Side-chain swaps in a minibinder against a Slackia protein

The target was the nitrous oxide-stimulated promoter protein from Slackia.

Target sequence: MVDHEKRSENSVDKTVERTYERLGKRIRDRFSDKAVARDIVTLGGMTEIYCADHHDPSERVPFESEATKAGVYPTRKIPSLCPSCAAHLRYGETRRALCRREPRPSCKTCANHCYEPEEAAWQRMAMAYAGPRALFRGHAIEAVRHLIQTRLR

Starting minibinder sequence: SEEDKKMFKKLMMARLSELLELKSLAEQEIQEADDEGNEEAKKYFEGLKEIVIDIILTVINIYNAYLDFQ

Computed backbone of the complex, before any changes:
């Protein structure tokens, strides 16, 4: 049986590599934009939720990309991802960085269709899984509630 | 699906409501500390308020990221 998962992640990373070859300066310049950086970090966290629930912990490693090298992610928010999910996140990072539409439309309704169909389908599936769960995975709300309410007495 | 989007919107709104309550509580503590001249307590709760605001923005970002593909 051919390793379709391995071929798929290589294809996505090849596309990312070619995108950086053509547009790397434009992409990297966007990493300093606060809205772009915020959206990338959010996408990374949601990708991690999906990956952690579907993929073997032994395959998940700290994520590396041009964005992590540029310091887009705070250290505590760098996701741990399997190779396949990491490739999808690298792809999503390039597309968010290149998007200059203001106001930014939903990618589903956007006339530019900058996501290739297979990647759009993957993102639709992954974000549908991760979105509701992201609202409940963090302990930050509960920790802050505790700190405020304990001081209130 | 449209049902899933409605459910997610409800979840997001519930989280925002909780966060707005926490923000209001922190603002109340800031005002009380200010009234007492307690600069240490005031700075403490101002820091917590900033954290709550950051979480609010994160919740909004999660909602928008979900909608980008739904």
């Amino acid at each position: 049986m051919v390793d379709h998962e391995k071929r798929s992640e290589n294809s996505v990373d090849k596309t990312v590599e070619r995108t950086y070859e053509r547009l790397g300066k434009r992409i990297r310049d966007r990493f300093s934009d606060k809205a772009v950086a915020r959206d990338i970090v959010t996408l990374g966290g949601m990708t991690e939720i999906y990956c952690a629930d579907h993929h073997d912990p032994s395959e998940r490693v700290p994520f590396e990309s041009e964005a992590t090298k540029a310091g887009v992610y705070p250290t505590r928010k760098i996701p741990s991802l399997c190779p396949s999910c990491a490739a999808h996140l690298r792809y999503g990072e390039t597309r968010r960085a290149l998007c200059r539409r203001e106001p930014r439309p939903s990618c589903k309704t956007c006339a530019n269709h900058c996501y290739e169909p297979e990647e759009a389908a993957w993102q639709r599936m992954a974000m549908a899984y991760a979105g509701p769960r992201a609202l409940f995975r963090g302990h930050a709300i509960e920790a802050v509630r505790h700190l405020i309410q304990t001081r209130l007495r | 699906s449209e049902e899933d989007k409605k459910m997610f919107k409800k979840l997001m709104m519930a989280r925002l409501s909780e966060l707005l309550e926490l923000k209001s509580l922190a603002e109340q503590e800031i005002q009380e500390a200010d009234d007492e001249g307690n600069e240490e307590a005031k700075k403490y709760f101002e820091g917590l308020k900033e954290i709550v605001i950051d979480i609010i923005l994160t919740v909004i970002n999660i909602y928008n990221a979900y909608l980008d593909f739904q």

All structures and binding outcomes described here were computed, not measured.

1. The swap Y66->W, near the end of the binder's second helix, left predicted affinity about the same. The tyrosine had rested against target A128, whereas the tryptophan only grazed target M46, M127, A128, G131 and P132. The larger ring apparently found no snug fit, and the starting design remained the incumbent.

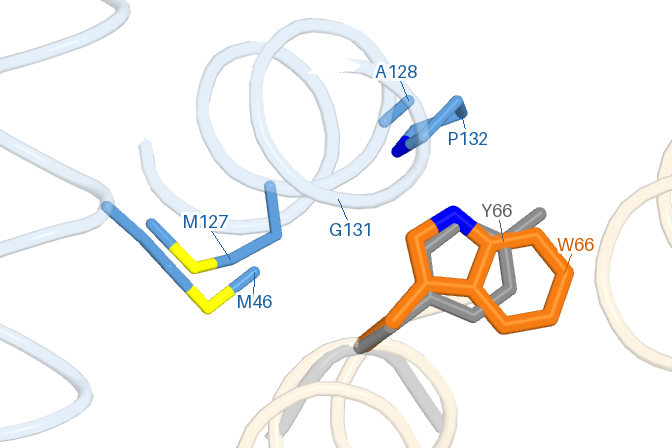
Y66->W near target M46, M127, A128, G131 and P132, with the old side chain gray, the new one orange and target residues blue. Each close-up shows one of several predicted models, with close polar atoms joined by dashes; the text goes by what most predictions agree on, which may be fewer bonds.

2. With E29->R in the first helix, the mutant was predicted to bind far better. The glutamate had lain against target L152; the arginine hydrogen-bonded to the backbone of target I148 and Q149. Binder L25 also settled against those two residues, although binder F45 and D68 each lost a contact. Carbonyls at the end of a helix often lack partners, and arginine can donate hydrogen bonds that glutamate cannot, which probably explains the gain. This mutant became the incumbent.

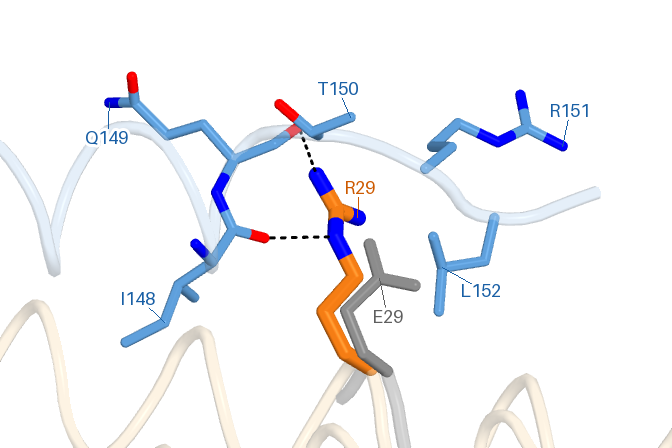
E29->R beside the target stretch from I148 to L152.

3. Predicted affinity was lower after R29->V. The valine touched target R151 but could not replace the hydrogen bonds to the backbone, and binder L25 lost its hold on target I148 and Q149. A small nonpolar contact seemed a poor exchange, and R29 stayed.

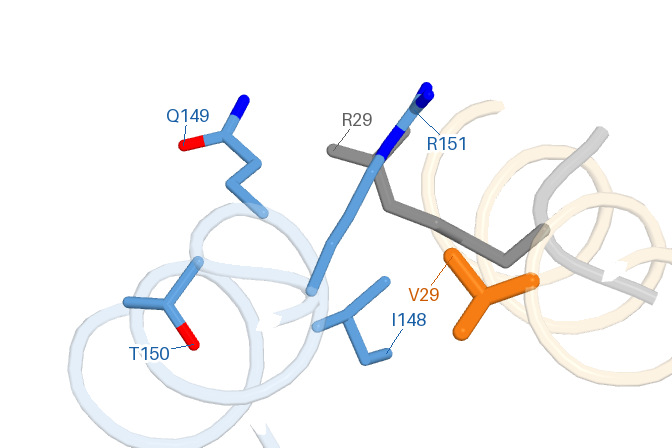
R29->V with target I148, Q149, T150 and R151.

4. The double mutant R29->K/F45->H scored below the incumbent. Lysine kept the positive charge but made neither hydrogen bond and only brushed target I148. In the binder's second helix, F45 had packed against target I148 and L152, while the histidine scarcely reached I148. Either loss could have been responsible, since the swaps were not tested separately.

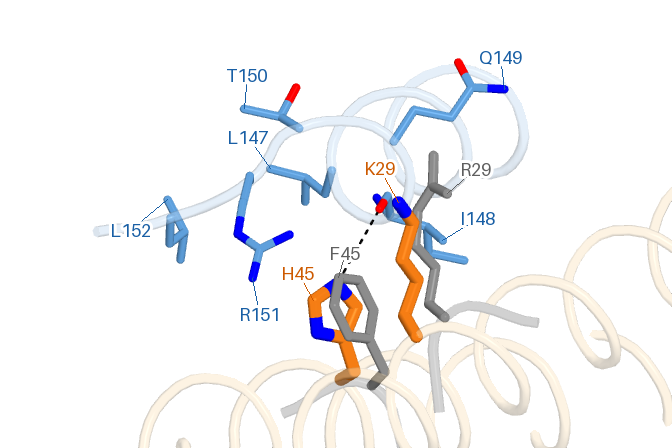
R29->K/F45->H around the target stretch from L147 to L152.

5. The modelled interaction got weaker with L22->Y, in the first helix. The leucine had packed against target R145, and the tyrosine reached both R145 and I141. However, the salt bridge from binder E18 to target R145 disappeared, as did a close approach of like charges between binder R15 and that arginine. The bulky ring may have cost more by disturbing the bridge than it returned in packing.

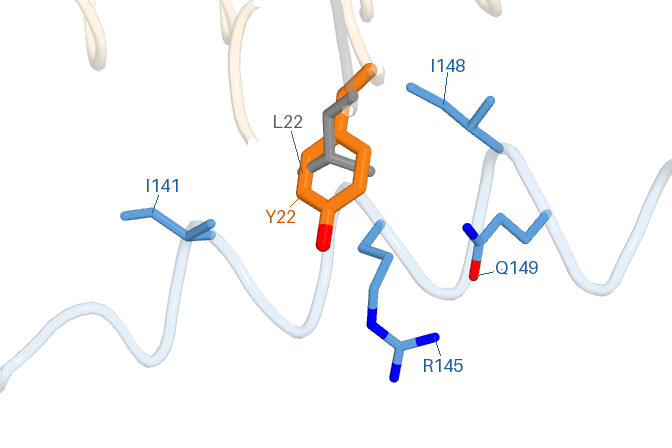
L22->Y with target I141, R145, I148 and Q149.

6. R29->L was predicted to diminish binding. The leucine made only glancing contact with target I148 and R151, and binder Y44 and F45 both lost their packing against target L152, despite new contacts elsewhere. Together with the valine mutant, this suggested that position 29 needed a long hydrogen-bond donor more than hydrophobic bulk.

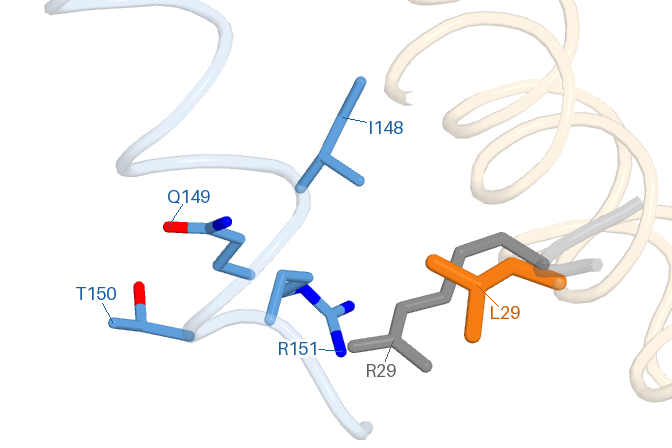
R29->L beside target I148, Q149, T150 and R151.

7. L22->V scored level with the incumbent and was not kept. Like the tyrosine before it, the valine contacted target I141 and R145, but it left the salt bridge from binder E18 intact. The position thus appeared to accept a smaller aliphatic side chain more readily than a large aromatic one.

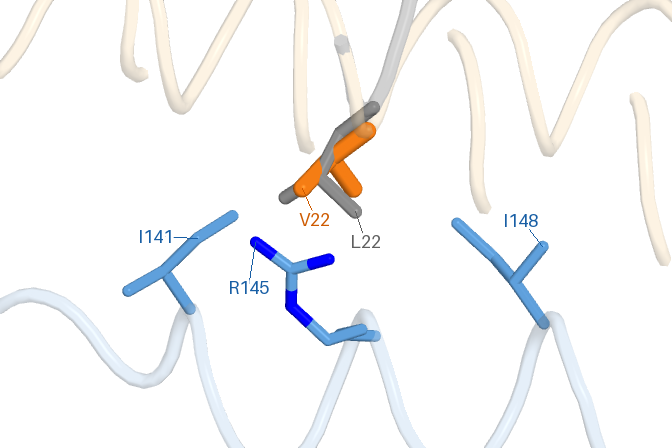
L22->V with target I141, R145 and I148.

8. Predicted affinity was higher for M12->A/A65->I. In the second helix, A65 had touched only target M46, whereas the isoleucine fitted among T42, L43, M46 and M127, a largely nonpolar patch suited to a branched hydrocarbon. In the first helix, A12 packed against target L135, which the methionine had merely skimmed. Binder D54 and L57 also gained contacts with target R38. Filling the patch is a plausible cause, but neither swap was isolated. Both were carried forward.

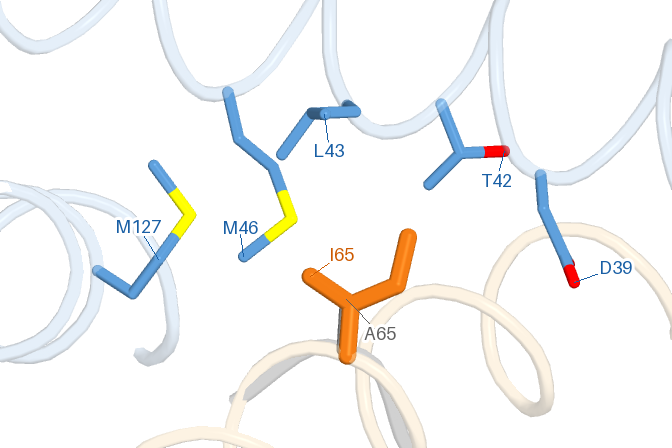
A65->I among target D39, T42, L43, M46 and M127.

9. F69->W, at the end of the second helix, made no appreciable difference to predicted binding. The phenylalanine already lay against target Y115, Q123, R124 and M127. Tryptophan added target C107 and A120, but its backbone no longer hydrogen-bonded to R124, and binder Y66 lost contact with target M127. Gains and losses may have cancelled, and F69 was retained.

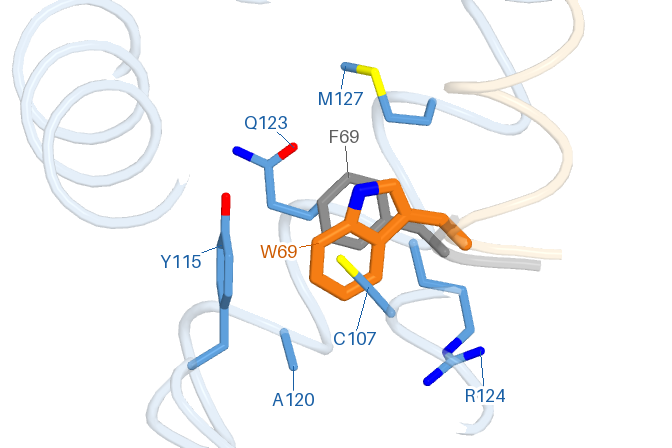
F69->W with target C107, Y115, A120, Q123, R124 and M127.

10. The mutant V52->F/T58->Y, with both swaps in the second helix, was predicted to bind worse. Each new ring made a contact where the old residue had hardly touched: F52 packed against target V144, and Y58 hydrogen-bonded to the backbone of target A134. In the first helix, however, R29 lost its bond to target I148, and L25 and A26 lost packing nearby. The added bulk may have shifted the target's terminal helix away from these residues, though neither swap could be blamed alone.

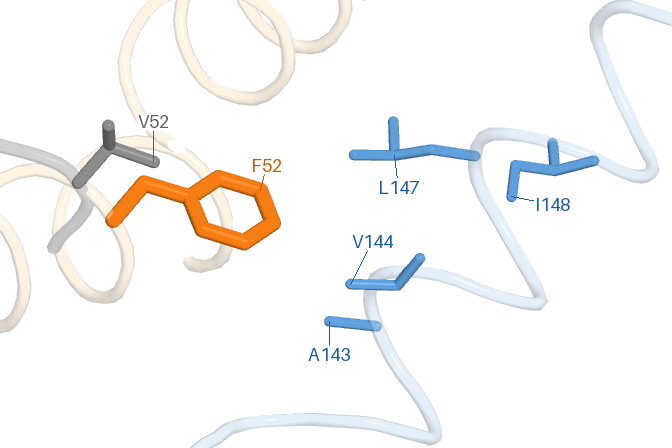
V52->F facing target A143, V144, L147 and I148.

11. N61->S, also in the second helix, was predicted to boost binding. The serine preserved the asparagine's packing against target R38 and T42 and its hydrogen bond to D39, and added a hydrogen bond to T42. Binder I62 also came against target T42, and binder L11 against target F136. A compact hydroxyl side chain probably fitted this polar spot better than the longer amide. The mutant became the incumbent.

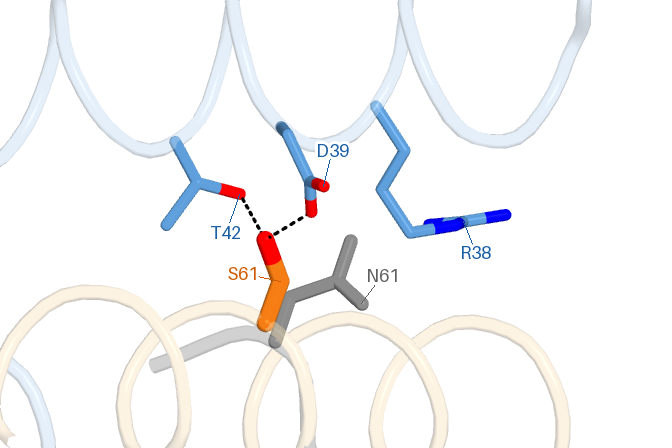
N61->S beside target R38, D39 and T42.

12. The modelled interaction was essentially unchanged by F45->Y. The ring still packed against target I148 and L152, and the new hydroxyl hydrogen-bonded to the backbone of T150 and L152. Bonds to a probably exposed, mobile chain end may do little more than replace bonds to water. The incumbent kept F45.

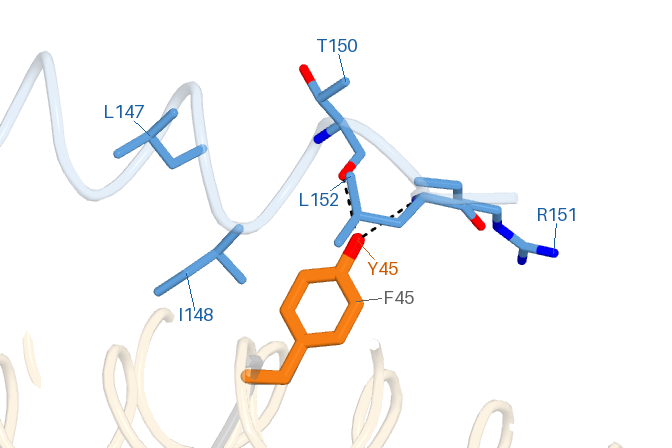
F45->Y with target L147, I148, T150, R151 and L152.

13. L57->K, in the second helix, scored neither above nor below the incumbent. Both side chains packed against target R38, although the lysine brought a like charge close to it. The contacts did not explain why this carried no evident penalty, and the swap was not adopted.

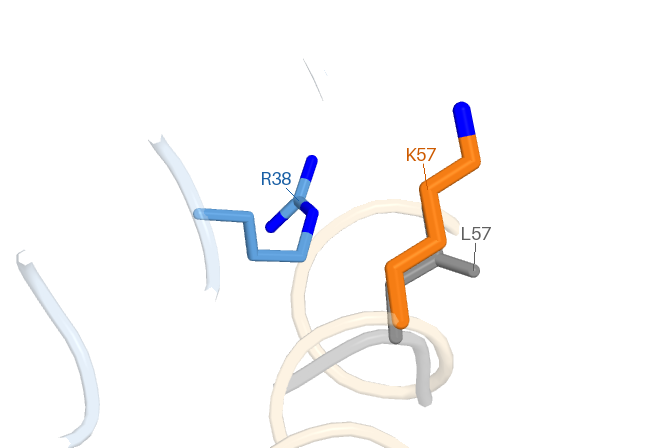
L57->K next to target R38.

14. Predicted affinity held steady with D68->N, near the binder's C terminus. The aspartate had formed a salt bridge with target R104, while its backbone hydrogen-bonded to S106, C107 and K108. The asparagine kept only the backbone bond to C107. This network therefore seemed to contribute less than its appearance suggested, though D68 stayed in place.

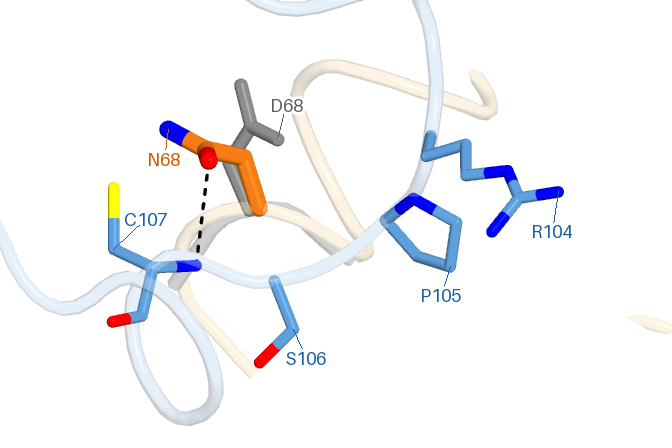
D68->N with target R104, P105, S106 and C107.

15. The mutant Q70->N, altered at the binder's terminal residue, was predicted to bind about as well as the incumbent. The shorter amide lost a hydrogen bond to the backbone of target R124, but the residue retained its own backbone bond to target K108 and its packing against A128. The lost bond was probably worth little at a chain end, and the incumbent stood.

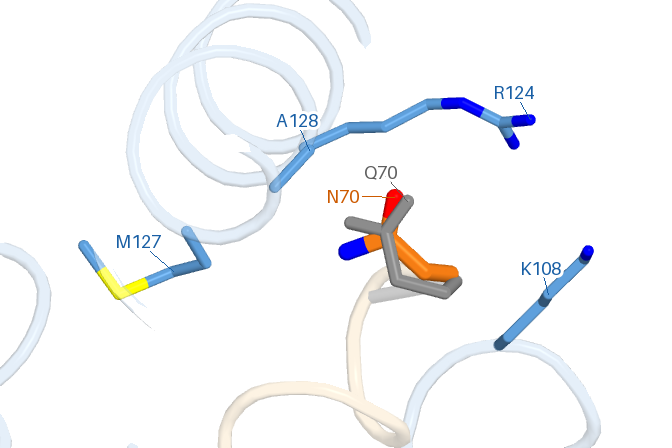
Q70->N near target K108, R124, M127 and A128.

16. T58->D had little effect on predicted binding and was not carried forward. The threonine had hydrogen-bonded to target R38, and the aspartate formed salt bridges with target R38 and K77. The cost of stripping water from the charged groups may have offset their attraction.

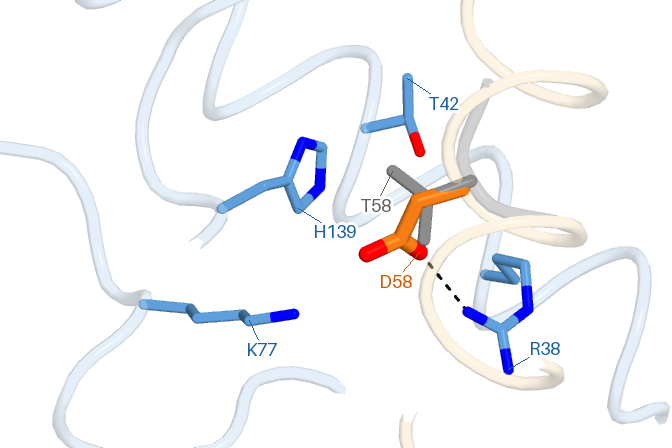
T58->D with target R38, T42, K77 and H139.

The best design overall was mutant 11, which carried M12->A/E29->R/N61->S/A65->I and was predicted to bind far better than the start, with a confidently modelled interface.

Final sequence: SEEDKKMFKKLAMARLSELLELKSLAEQRIQEADDEGNEEAKKYFEGLKEIVIDIILTVISIYNIYLDFQ

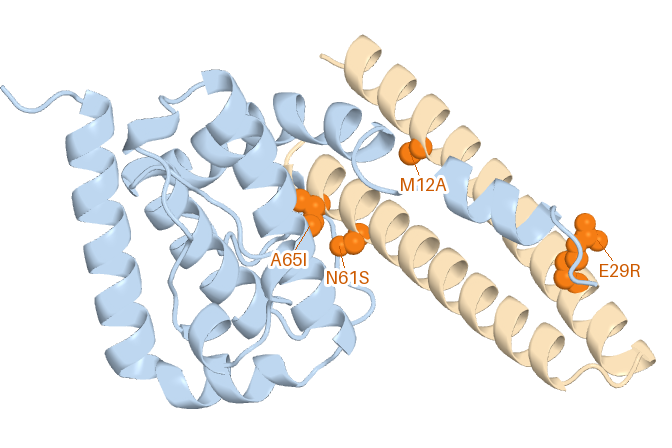
The final complex, with the target pale blue, the binder pale orange and the side chains that differ from the start as orange spheres.

Against this target, the predictions favored a broad nonpolar face with a few well-placed hydrogen bonds. The clearest preferences were arginine at binder position 29, reaching the backbone of target I148 and Q149, and serine at 61, bonding to target D39 and T42. Isoleucine at 65, in the patch around target L43, M46 and M127, was favored jointly with alanine at 12. The modelled interface also rested on binder F8 and I62 around target L135, and on binder L25 and L48 around target I148, although these were never varied. Aromatic rings at 45, 66 and 69 supplied further packing, and enlarging them brought no predicted benefit.

The predictions disfavored valine or leucine at 29, tyrosine at 22, lysine at 29 combined with histidine at 45, and paired aromatic rings at 52 and 58. They were largely indifferent to the polar swaps made singly at 57, 58, 68 and 70. Above all, they favored preserving the hydrogen bonds from binder R29 to the end of the target's terminal helix over adding bulk elsewhere.